A lysine on one helix of the target, an Appr-1-p processing protein from Pseudomonadota, stands out at this binding site, where it faces a cluster of aspartates from a 66-residue minibinder. All structures and binding outcomes described here are predicted by computation, and none has been measured.

Target sequence: MQLTIKEVSGDILLSQADLLAHGIAANDPFDSGLALALRERWPSLVKDYRHHTRSNAIEPGEIWVWAGINEGGGVRRIANLVTQDSIGQGPTAKPGKATLENVRHVLQNLARHVQQQGITSLALPRLATGVGGLTWDDVKPLIAQYLGGLDIPVVVYVTYQKGVAADEGLAN

Starting binder: MRRLRARYRFGDGPVQVLFLYFDDPNGSTVYELVVLERDDDGDLRVIDIFRARSREAFERLVRRYE

Co-folded model of the target and the binder:
């Protein structure tokens, strides 16, 4: 069965999807935009990212999937898609620009993860179009190309609306 | 809507195991075995997750942590 990628507006932090994905830079400070919102909602995301990266450098094109215990006792999965290099080091590091090549690589890795780990639904924003500097018209076809063949619901948050639960069309 | 149906935790050492199950969007039960490790601050960090879609497969995973 082939599922259509659904576009929604709302707060991706409120998504009911099994896996959330977002773009980051290598050594991202998580201090602005969606990354900051994720840090504020799940502080252990950044703590665990720093722990992991102390001995495992993450390069542009790679992904790292974090899991943490959610309120209510379930698991929240967040795929960190490294679409950008980082400028500087430590707490003053700043995101560089994304490339379509790195977007393609992270999408390939994300699709592989979905299949290998039995992910049942996926949500992501307009990847790499904010700080990353890419245009949605260039990124959207890549999302369709690499994620459109998955046999799970894929939801793209095209407009961020804090506090608004989107109608994702996900079961129960 | 995904719902957590049960949560069990055991182990009193540096590694803890959490059993979860919930329904996925197509109505099948998903079983998760979550492996946690205590970090330097004493907080639990998820270090591994195993997912199974049948009780038999899940019981094989569980035996690894008996």
């Amino acid at each position: 069965m082939q599922l259509t990628i659904k576009e929604v507006s709302g707060d991706i932090l409120l998504s009911q999807a099994d896996l959330l994905a977002h773009g980051i830079a290598a050594n991202d400070p998580f201090d602005s935009g969606l990354a900051l919102a994720l840090r504020e909602r799940w502080p252990s995301l950044v703590k665990d990212y720093r722990h992991h990266t102390r001995s495992n450098a993450i390069e542009p094109g790679e992904i790292w999937v974090w899991a943490g215990i959610n309120e209510g006792g379930g698991v929240r999965r967040i795929a960190n898609l490294v679409t950008q290099d980082s400028i500087g080091q430590g707490p003053t590091a700043k995101p560089g620009k994304a490339t379509l090549e790195n977007v393609r690589h992270v999408l390939q890795n994300l699709a592989r993860h979905v299949q290998q780990q039995g992910i049942t639904s996926l949500a992501l924003p307009r990847l790499a179009t904010g700080v990353g500097g890419l245009t949605w018209d260039d990124v959207k076809p890549l999302i369709a190309q690499y994620l459109g063949g998955l046999d799970i619901p894929v939801v793209v948050y095209v407009t961020y609306q804090k506090g608004v639960a989107a109608d994702e069309g996900l079961a129960n | 809507m995904r719902r957590l149906r049960a949560r069990y935790r055991f182990g009193d050492g540096p590694v803890q195991v959490l059993f979860l199950y919930f329904d996925d969007p197509n109505g099948s039960t998903v079983y998760e075995l979550v492996v946690l490790e205590r970090d330097d601050d004493g907080d639990l960090r998820v270090i591994d997750i195993f997912r199974a879609r049948s009780r038999e497969a899940f019981e094989r995973l569980v035996r690894r942590y008996e």

That lysine is target K47, and its partners are binder D39, D41 and D43. The site also includes a target strand carrying A67, G68 and I69, a glycine-rich stretch leading to R77, and loops bearing D18 and T120. The binder meets this surface with four strands and their neighboring loops. Every edit is to the binder, and each variant is built on the best design so far and compared with it.

What happens with R45I, which replaces an arginine on the binder's fourth strand that lies against target D48 and H51?

Result: The edit is predicted to be strongly deleterious, and no reliable pose emerges. A short, branched hydrocarbon probably cannot replace a long, positive side chain beside the acidic D48.

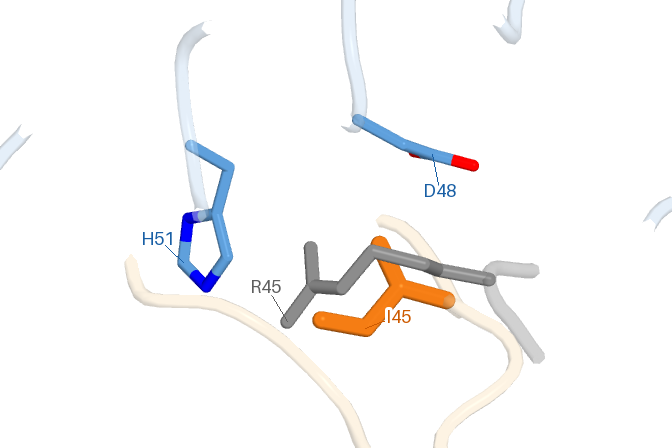
R45I near target D48 and H51, with the old side chain gray, the new one orange and target residues blue. Only one of the repeated predictions is pictured each time, with dashes for its possible hydrogen bonds; the text follows the consensus of the predictions, so the two can differ.

How do L20T, D24H and D39W fare together? Binder L20 rests on target G74 and V75, D24 touches target T120, and D39 pairs with target K47.

Result: The combination is predicted to be neutral and is not kept. The binder shifts, T20 and W39 make no lasting contact, and the salt bridges to K47 disappear. H24 meets target G118 and T120 and hydrogen-bonds to the I119 backbone, while binder F22 and P25 also reach T120. These gains may offset the losses.

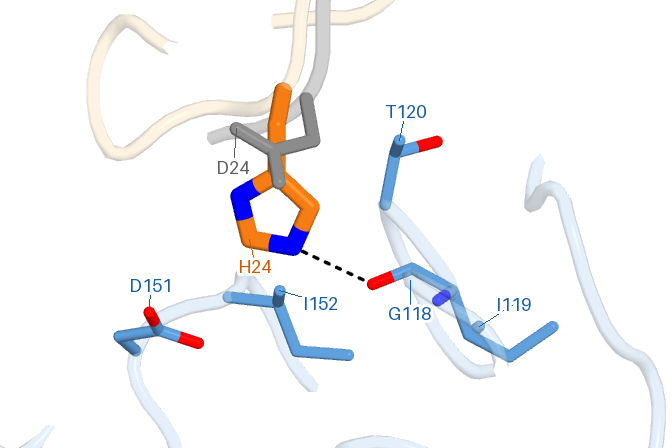
D24H with target G118, I119, T120, D151 and I152, the old binder overlaid on the new pose.

Can glutamine, through R45Q, take the arginine's place against target D48 and H51?

Result: The calculation strongly disfavors it and cannot place the binder with confidence. Glutamine is flexible and can donate hydrogen bonds, so polarity alone seems insufficient here.

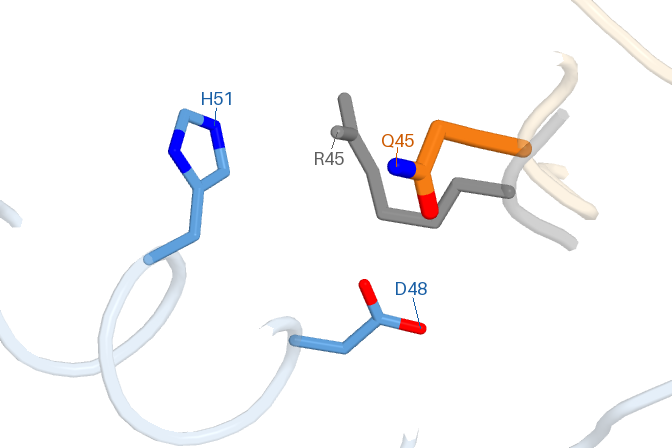
R45Q beside target D48 and H51.

What about R45E, which reverses the charge facing those same target residues?

Result: Predicted binding is again greatly impaired, with no dependable pose. Glutamate could repel target D48, but the uncharged replacements also fail, so the likelier common cause is losing arginine's charge and reach.

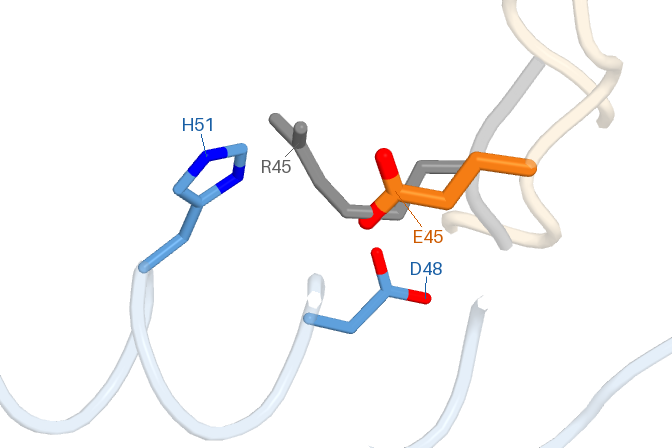
R45E beside target D48 and H51.

Farther along the fourth strand, binder R51 forms a salt bridge with target D18 and hydrogen-bonds to the target's G118 backbone, while sitting near the positive target R77. What does R51Y do?

Result: It is predicted to be strongly deleterious, leaving the pose uncertain. Tyrosine removes the like-charge pairing, but the arginine's bonds to D18 and G118 apparently matter more.

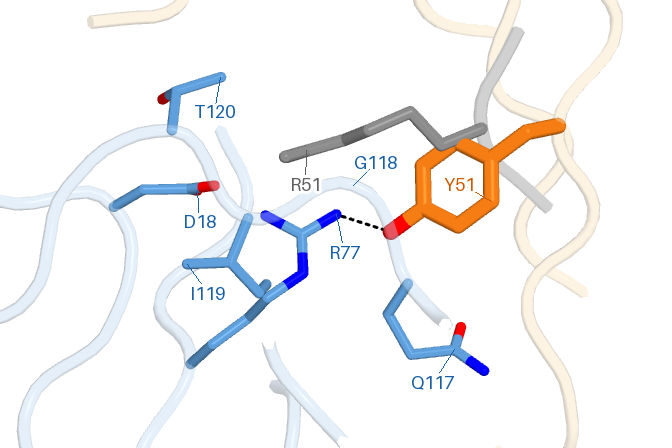
R51Y with target D18, R77 and Q117 through T120.

What follows from combining R7V, Q16Y and V46A? Binder R7 lies against target G73, binder Q16 has no regular partner, and V46 covers target A67, G68 and I69.

Result: The variant is disfavored by the calculation, and no clear pose is found. Shortening R7 and V46 may remove close packing against the backbone that target glycines expose, though the edits cannot be judged separately.

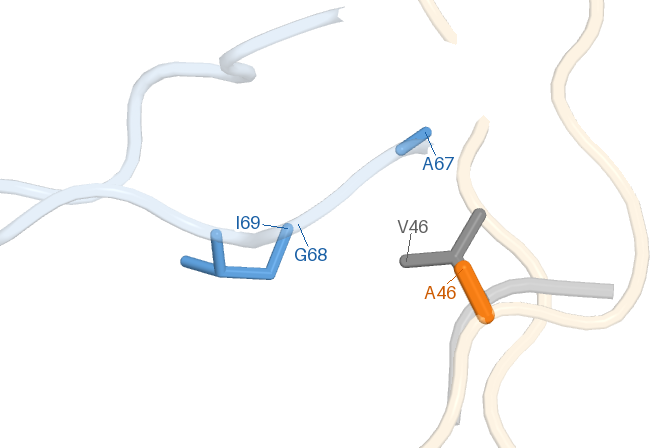
V46A against target A67, G68 and I69.

How does the design respond to R7K, D39N and D41G, which change the arginine on target G73 and aspartates paired with target K47?

Result: Together they are predicted to impair binding severely, and the binder finds no settled position. Removing negative charge near K47 is a plausible cause, although glycine may also loosen the loop and lysine may fit G73 less well.

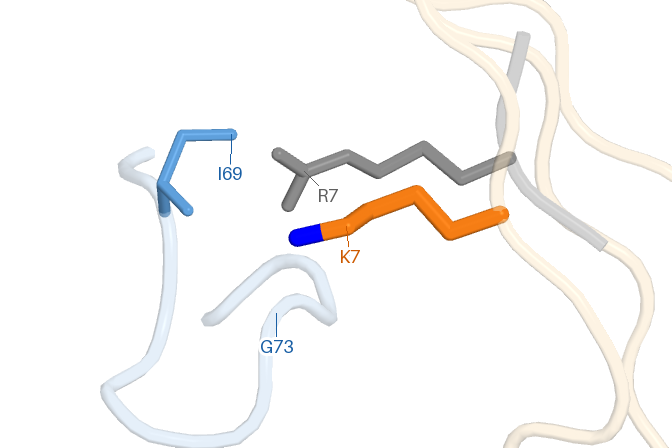
R7K near target I69 and G73.

Does F19T matter, given that this phenylalanine on the binder's second strand makes no consistent contact with the target?

Result: The edit is predicted to be beneficial and is carried forward. T19 also stays off the target, but binder P25 now rests on target T120 and P153, while binder R53 loses its hydrogen bond to target G118. The effect seems indirect, perhaps because threonine, whose branched side chain suits strands, alters how the sheet sits.

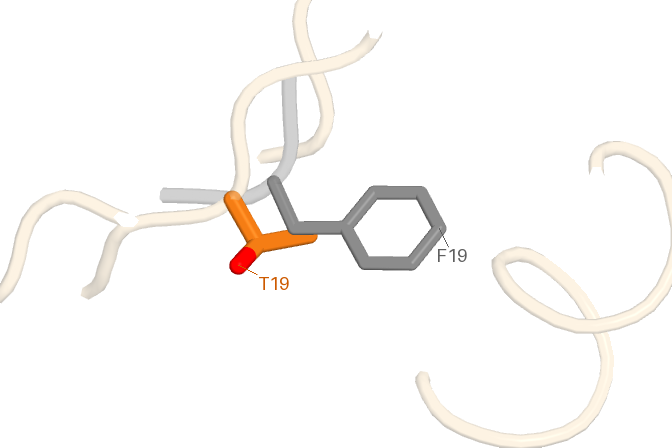
F19T, with no target residue close enough to draw.

What do R2Q, N26F and I49A bring? In the best design so far, binder R2 only grazes target V75, the loop residue N26 has no stable contact, and I49 leans on target R77.

Result: The calculation strongly favors this variant, and all three edits are kept. F26 packs against target P153, Q2 brushes target Q16 and S121, and A49 hardly reaches R77. Aromatic rings pair well with proline, which makes F26 an appealing explanation, but its contribution is not isolated.

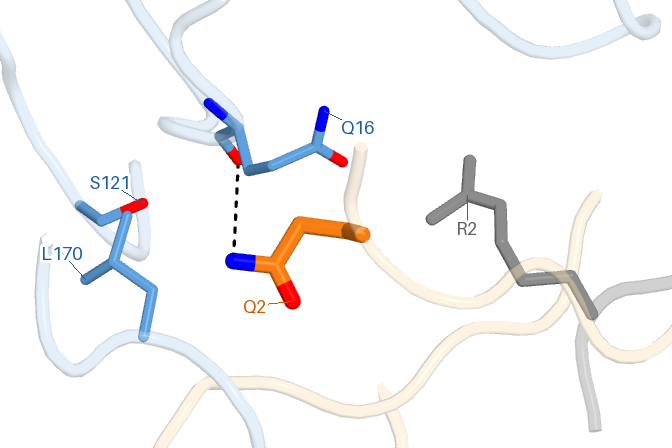
R2Q with target Q16, S121 and L170, the old binder superimposed on the new pose.

What if Q2R restores the arginine, alongside V15I and E66Q? Binder Q2 lightly touches target Q16 and S121, while V15 and E66 have no regular partners.

Result: A large loss of binding is predicted. R2 forms a salt bridge with target D18, and the other edited residues remain out of contact. The pose shifts, with binder D24 and P25 leaving target T120 and binder R7 losing a hydrogen bond to the target's G73 backbone. The new contacts apparently do not repay those losses.

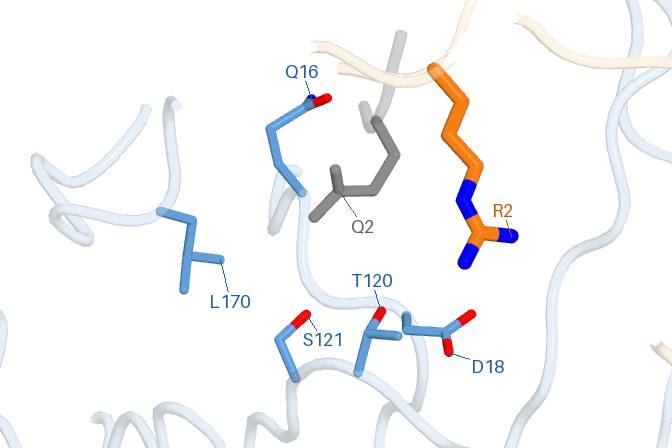
Q2R with target Q16, D18, T120, S121 and L170.

How does Q2R behave with T19F and I47V instead? Of the old binder residues, only Q2 reaches the target, faintly, at Q16 and S121.

Result: This set is also strongly disfavored by the calculation. R2 pairs with target D18 and bonds to the target's V75 backbone, but approaches the positive target R76. Binder R7 again loses its hydrogen bond. F19 and V47 stay off the target, yet T19F undoes an earlier gain, so the arginine need not be solely responsible.

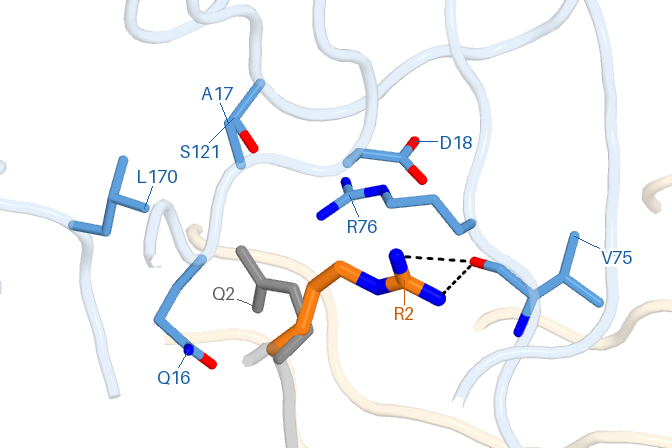
Q2R among target residues including Q16, D18, V75 and R76.

What is the effect of G27L, E32W and V46Q? Binder G27 skims target N172, E32 forms a salt bridge with target R77, and V46 sits on target A67 and G68.

Result: The edits are predicted to be highly deleterious, with no trustworthy pose. Tryptophan removes the countercharge to R77, glutamine puts a polar group on a small nonpolar patch, and leucine restricts a flexible backbone. Any of these could contribute.

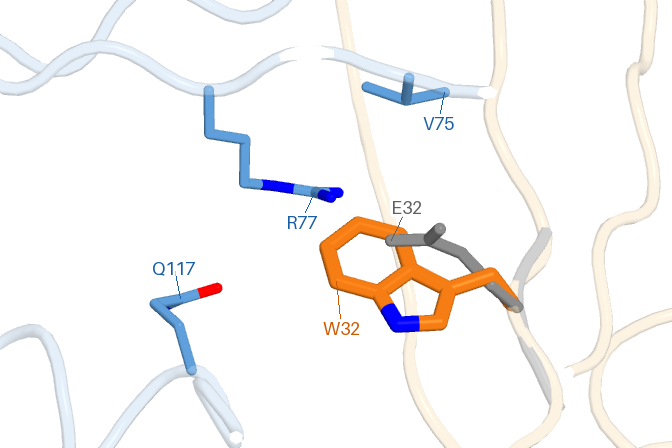
E32W with target V75, R77 and Q117, the variant overlaid on the earlier design's pose.

Binder T19 has no lasting contact with the target, so what does T19E change?

Result: It is predicted to impair binding. E19 likewise has no partner, and binder L4 loses its contact with target G73. Threonine thus outperforms both phenylalanine and glutamate, consistent with a strand preference, although direct contacts do not explain it.

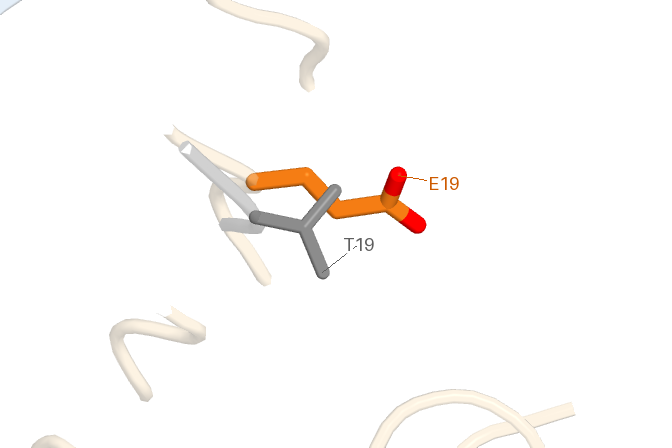
T19E, with no target residue within drawing range.

What comes of D41H, in the binder loop where the aspartate pairs with target K47?

Result: The calculation disfavors the edit. H41 does not hold on to the target, and binder R45 slips off target H51, though binder M1 and V46 gain contacts. Histidine is mostly uncharged, so the missing salt bridge is the likely cost.

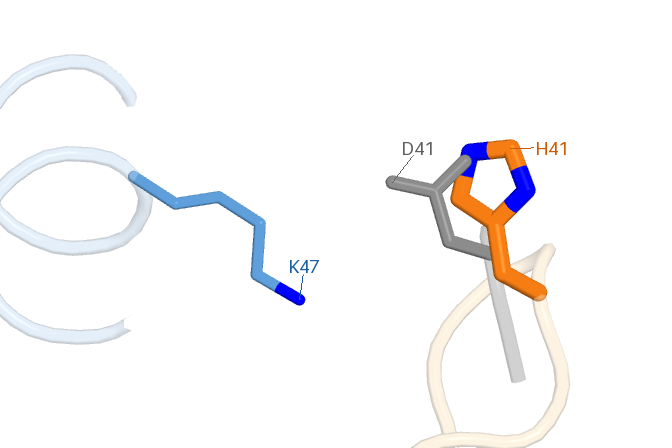
D41H beside target K47.

How do the loop edits L4I, F26H and R53I fare? Binder L4 rests on target G73, F26 lies on target P153, and R53 just reaches target T120.

Result: Modelled binding deteriorates sharply, and the pose is unresolved. The smaller, more polar histidine may cover proline poorly, and isoleucine's branching may fit the glycine surface less well, but neither is tested alone.

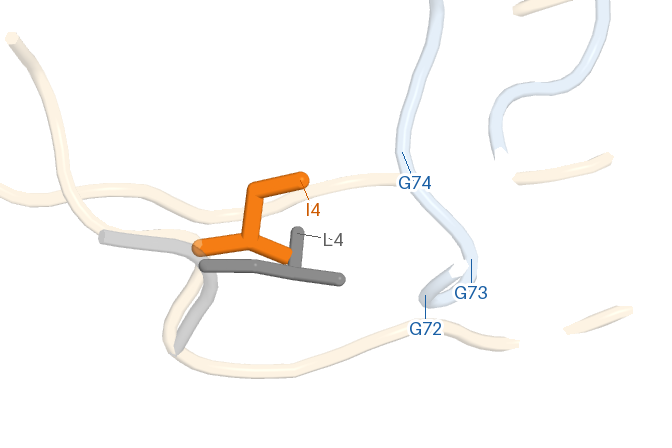
L4I near target G72, G73 and G74, the variant placed on the earlier design's pose.

What about R5K, R9Q and Y21E, on the binder's first two strands? R9 grazes target I69, while R5 and Y21 make no consistent contact.

Result: The variant is predicted to improve binding, and all three edits are carried forward. None of the new side chains steadily touches the target, and binder R45 loses contact with target H51, so the contacts do not explain the gain. A more negative binder might better suit a site bearing K47 and R77.

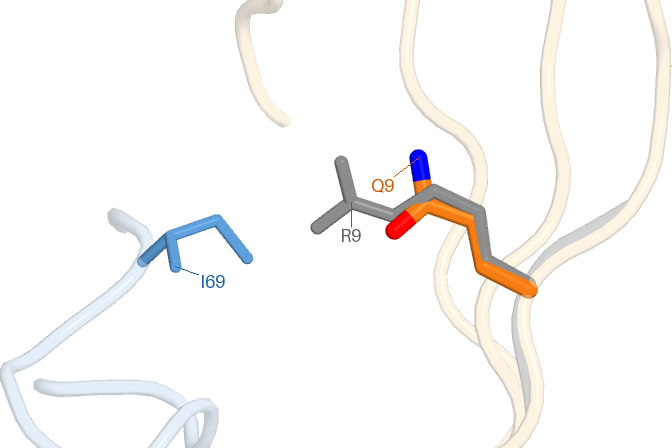
R9Q near target I69.

The backbone of binder M1 hydrogen-bonds to the backbone of target Q16. Does M1Y make a difference?

Result: It is predicted to be strongly deleterious, and Y1 keeps no stable contact. Although the bond uses only backbone atoms, a bulky ring may prevent the chain end from settling where that bond can form.

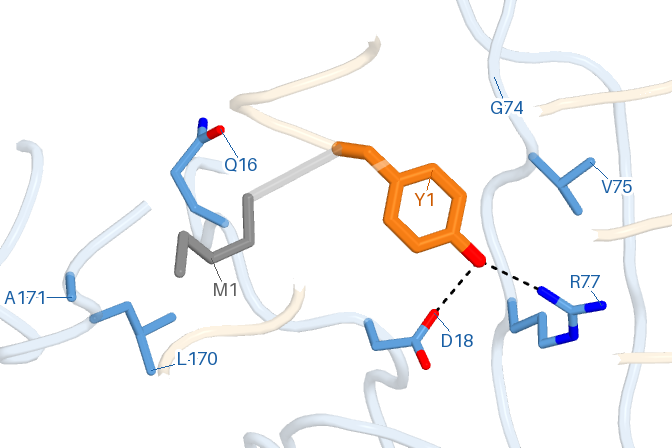
M1Y with nearby target residues including Q16, D18, V75 and R77.

What happens with R7A, L18Q and F22I? Binder R7 lies on target G73 and hydrogen-bonds to its backbone, L18 brushes target I69 and G73, and F22 lightly touches target T120.

Result: The calculation heavily disfavors the combination. A7 loses contact, Q18 only skims target G74, and I22 remains marginal at T120. Losing the arginine's hold on G73 is the most visible explanation, though the other edits could disturb the binder's sheet.

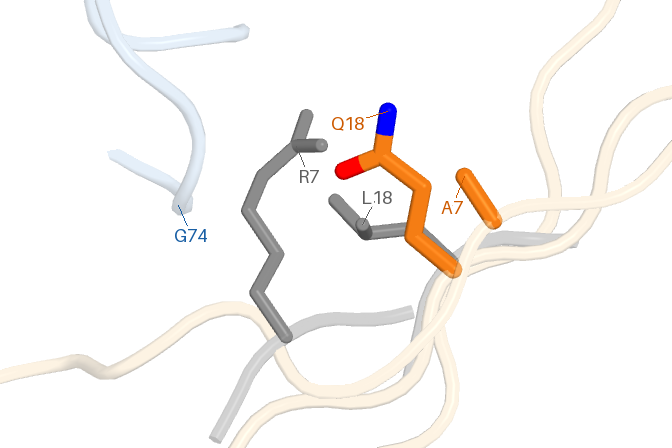
R7A and L18Q near target G74, the old binder overlaid on the new pose.

The best design overall carries R2Q, R5K, R9Q, F19T, Y21E, N26F and I49A. It is predicted to bind far better than the starting binder, with a confidently modelled interface.

Final binder: MQRLKARYQFGDGPVQVLTLEFDDPFGSTVYELVVLERDDDGDLRVIDAFRARSREAFERLVRRYE

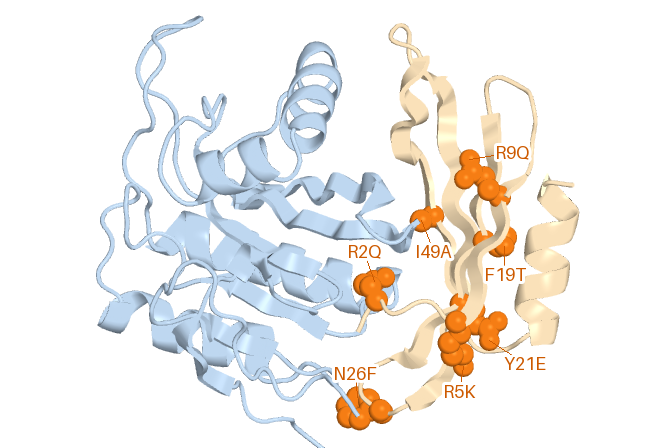
The final complex, with the target pale blue, the binder pale orange and side chains that differ from the start as orange spheres.

The predictions favor a binder that matches this target's charges locally. The clearest evidence supports arginine at binder position 45 against target D48, arginine at 51 reaching target D18 and G118, and aspartate at 41 beside target K47. Binder D39 and D43 complete that acidic cluster, and binder E32 pairs with target R77.

Around these charges, the favored design fits closely against backbone and small side chains. Binder R7 and L4 lie on target G73 and G74, and the nonpolar V46 and L36 cover target A67 through I69. Binder D24, P25 and the aromatic F26 meet target T120 and P153, while binder M1 bonds to the backbone of target Q16. Most of these preferences rest on modelled contacts or grouped edits and are less certain. Away from the interface, threonine is favored at binder position 19.

The predictions argue against replacing binder R45 or R51, removing acidic partners of target K47 without compensating contacts, or putting tyrosine at the binder's first position. They also disfavor both variants that return arginine to position 2, even though it gains a salt bridge.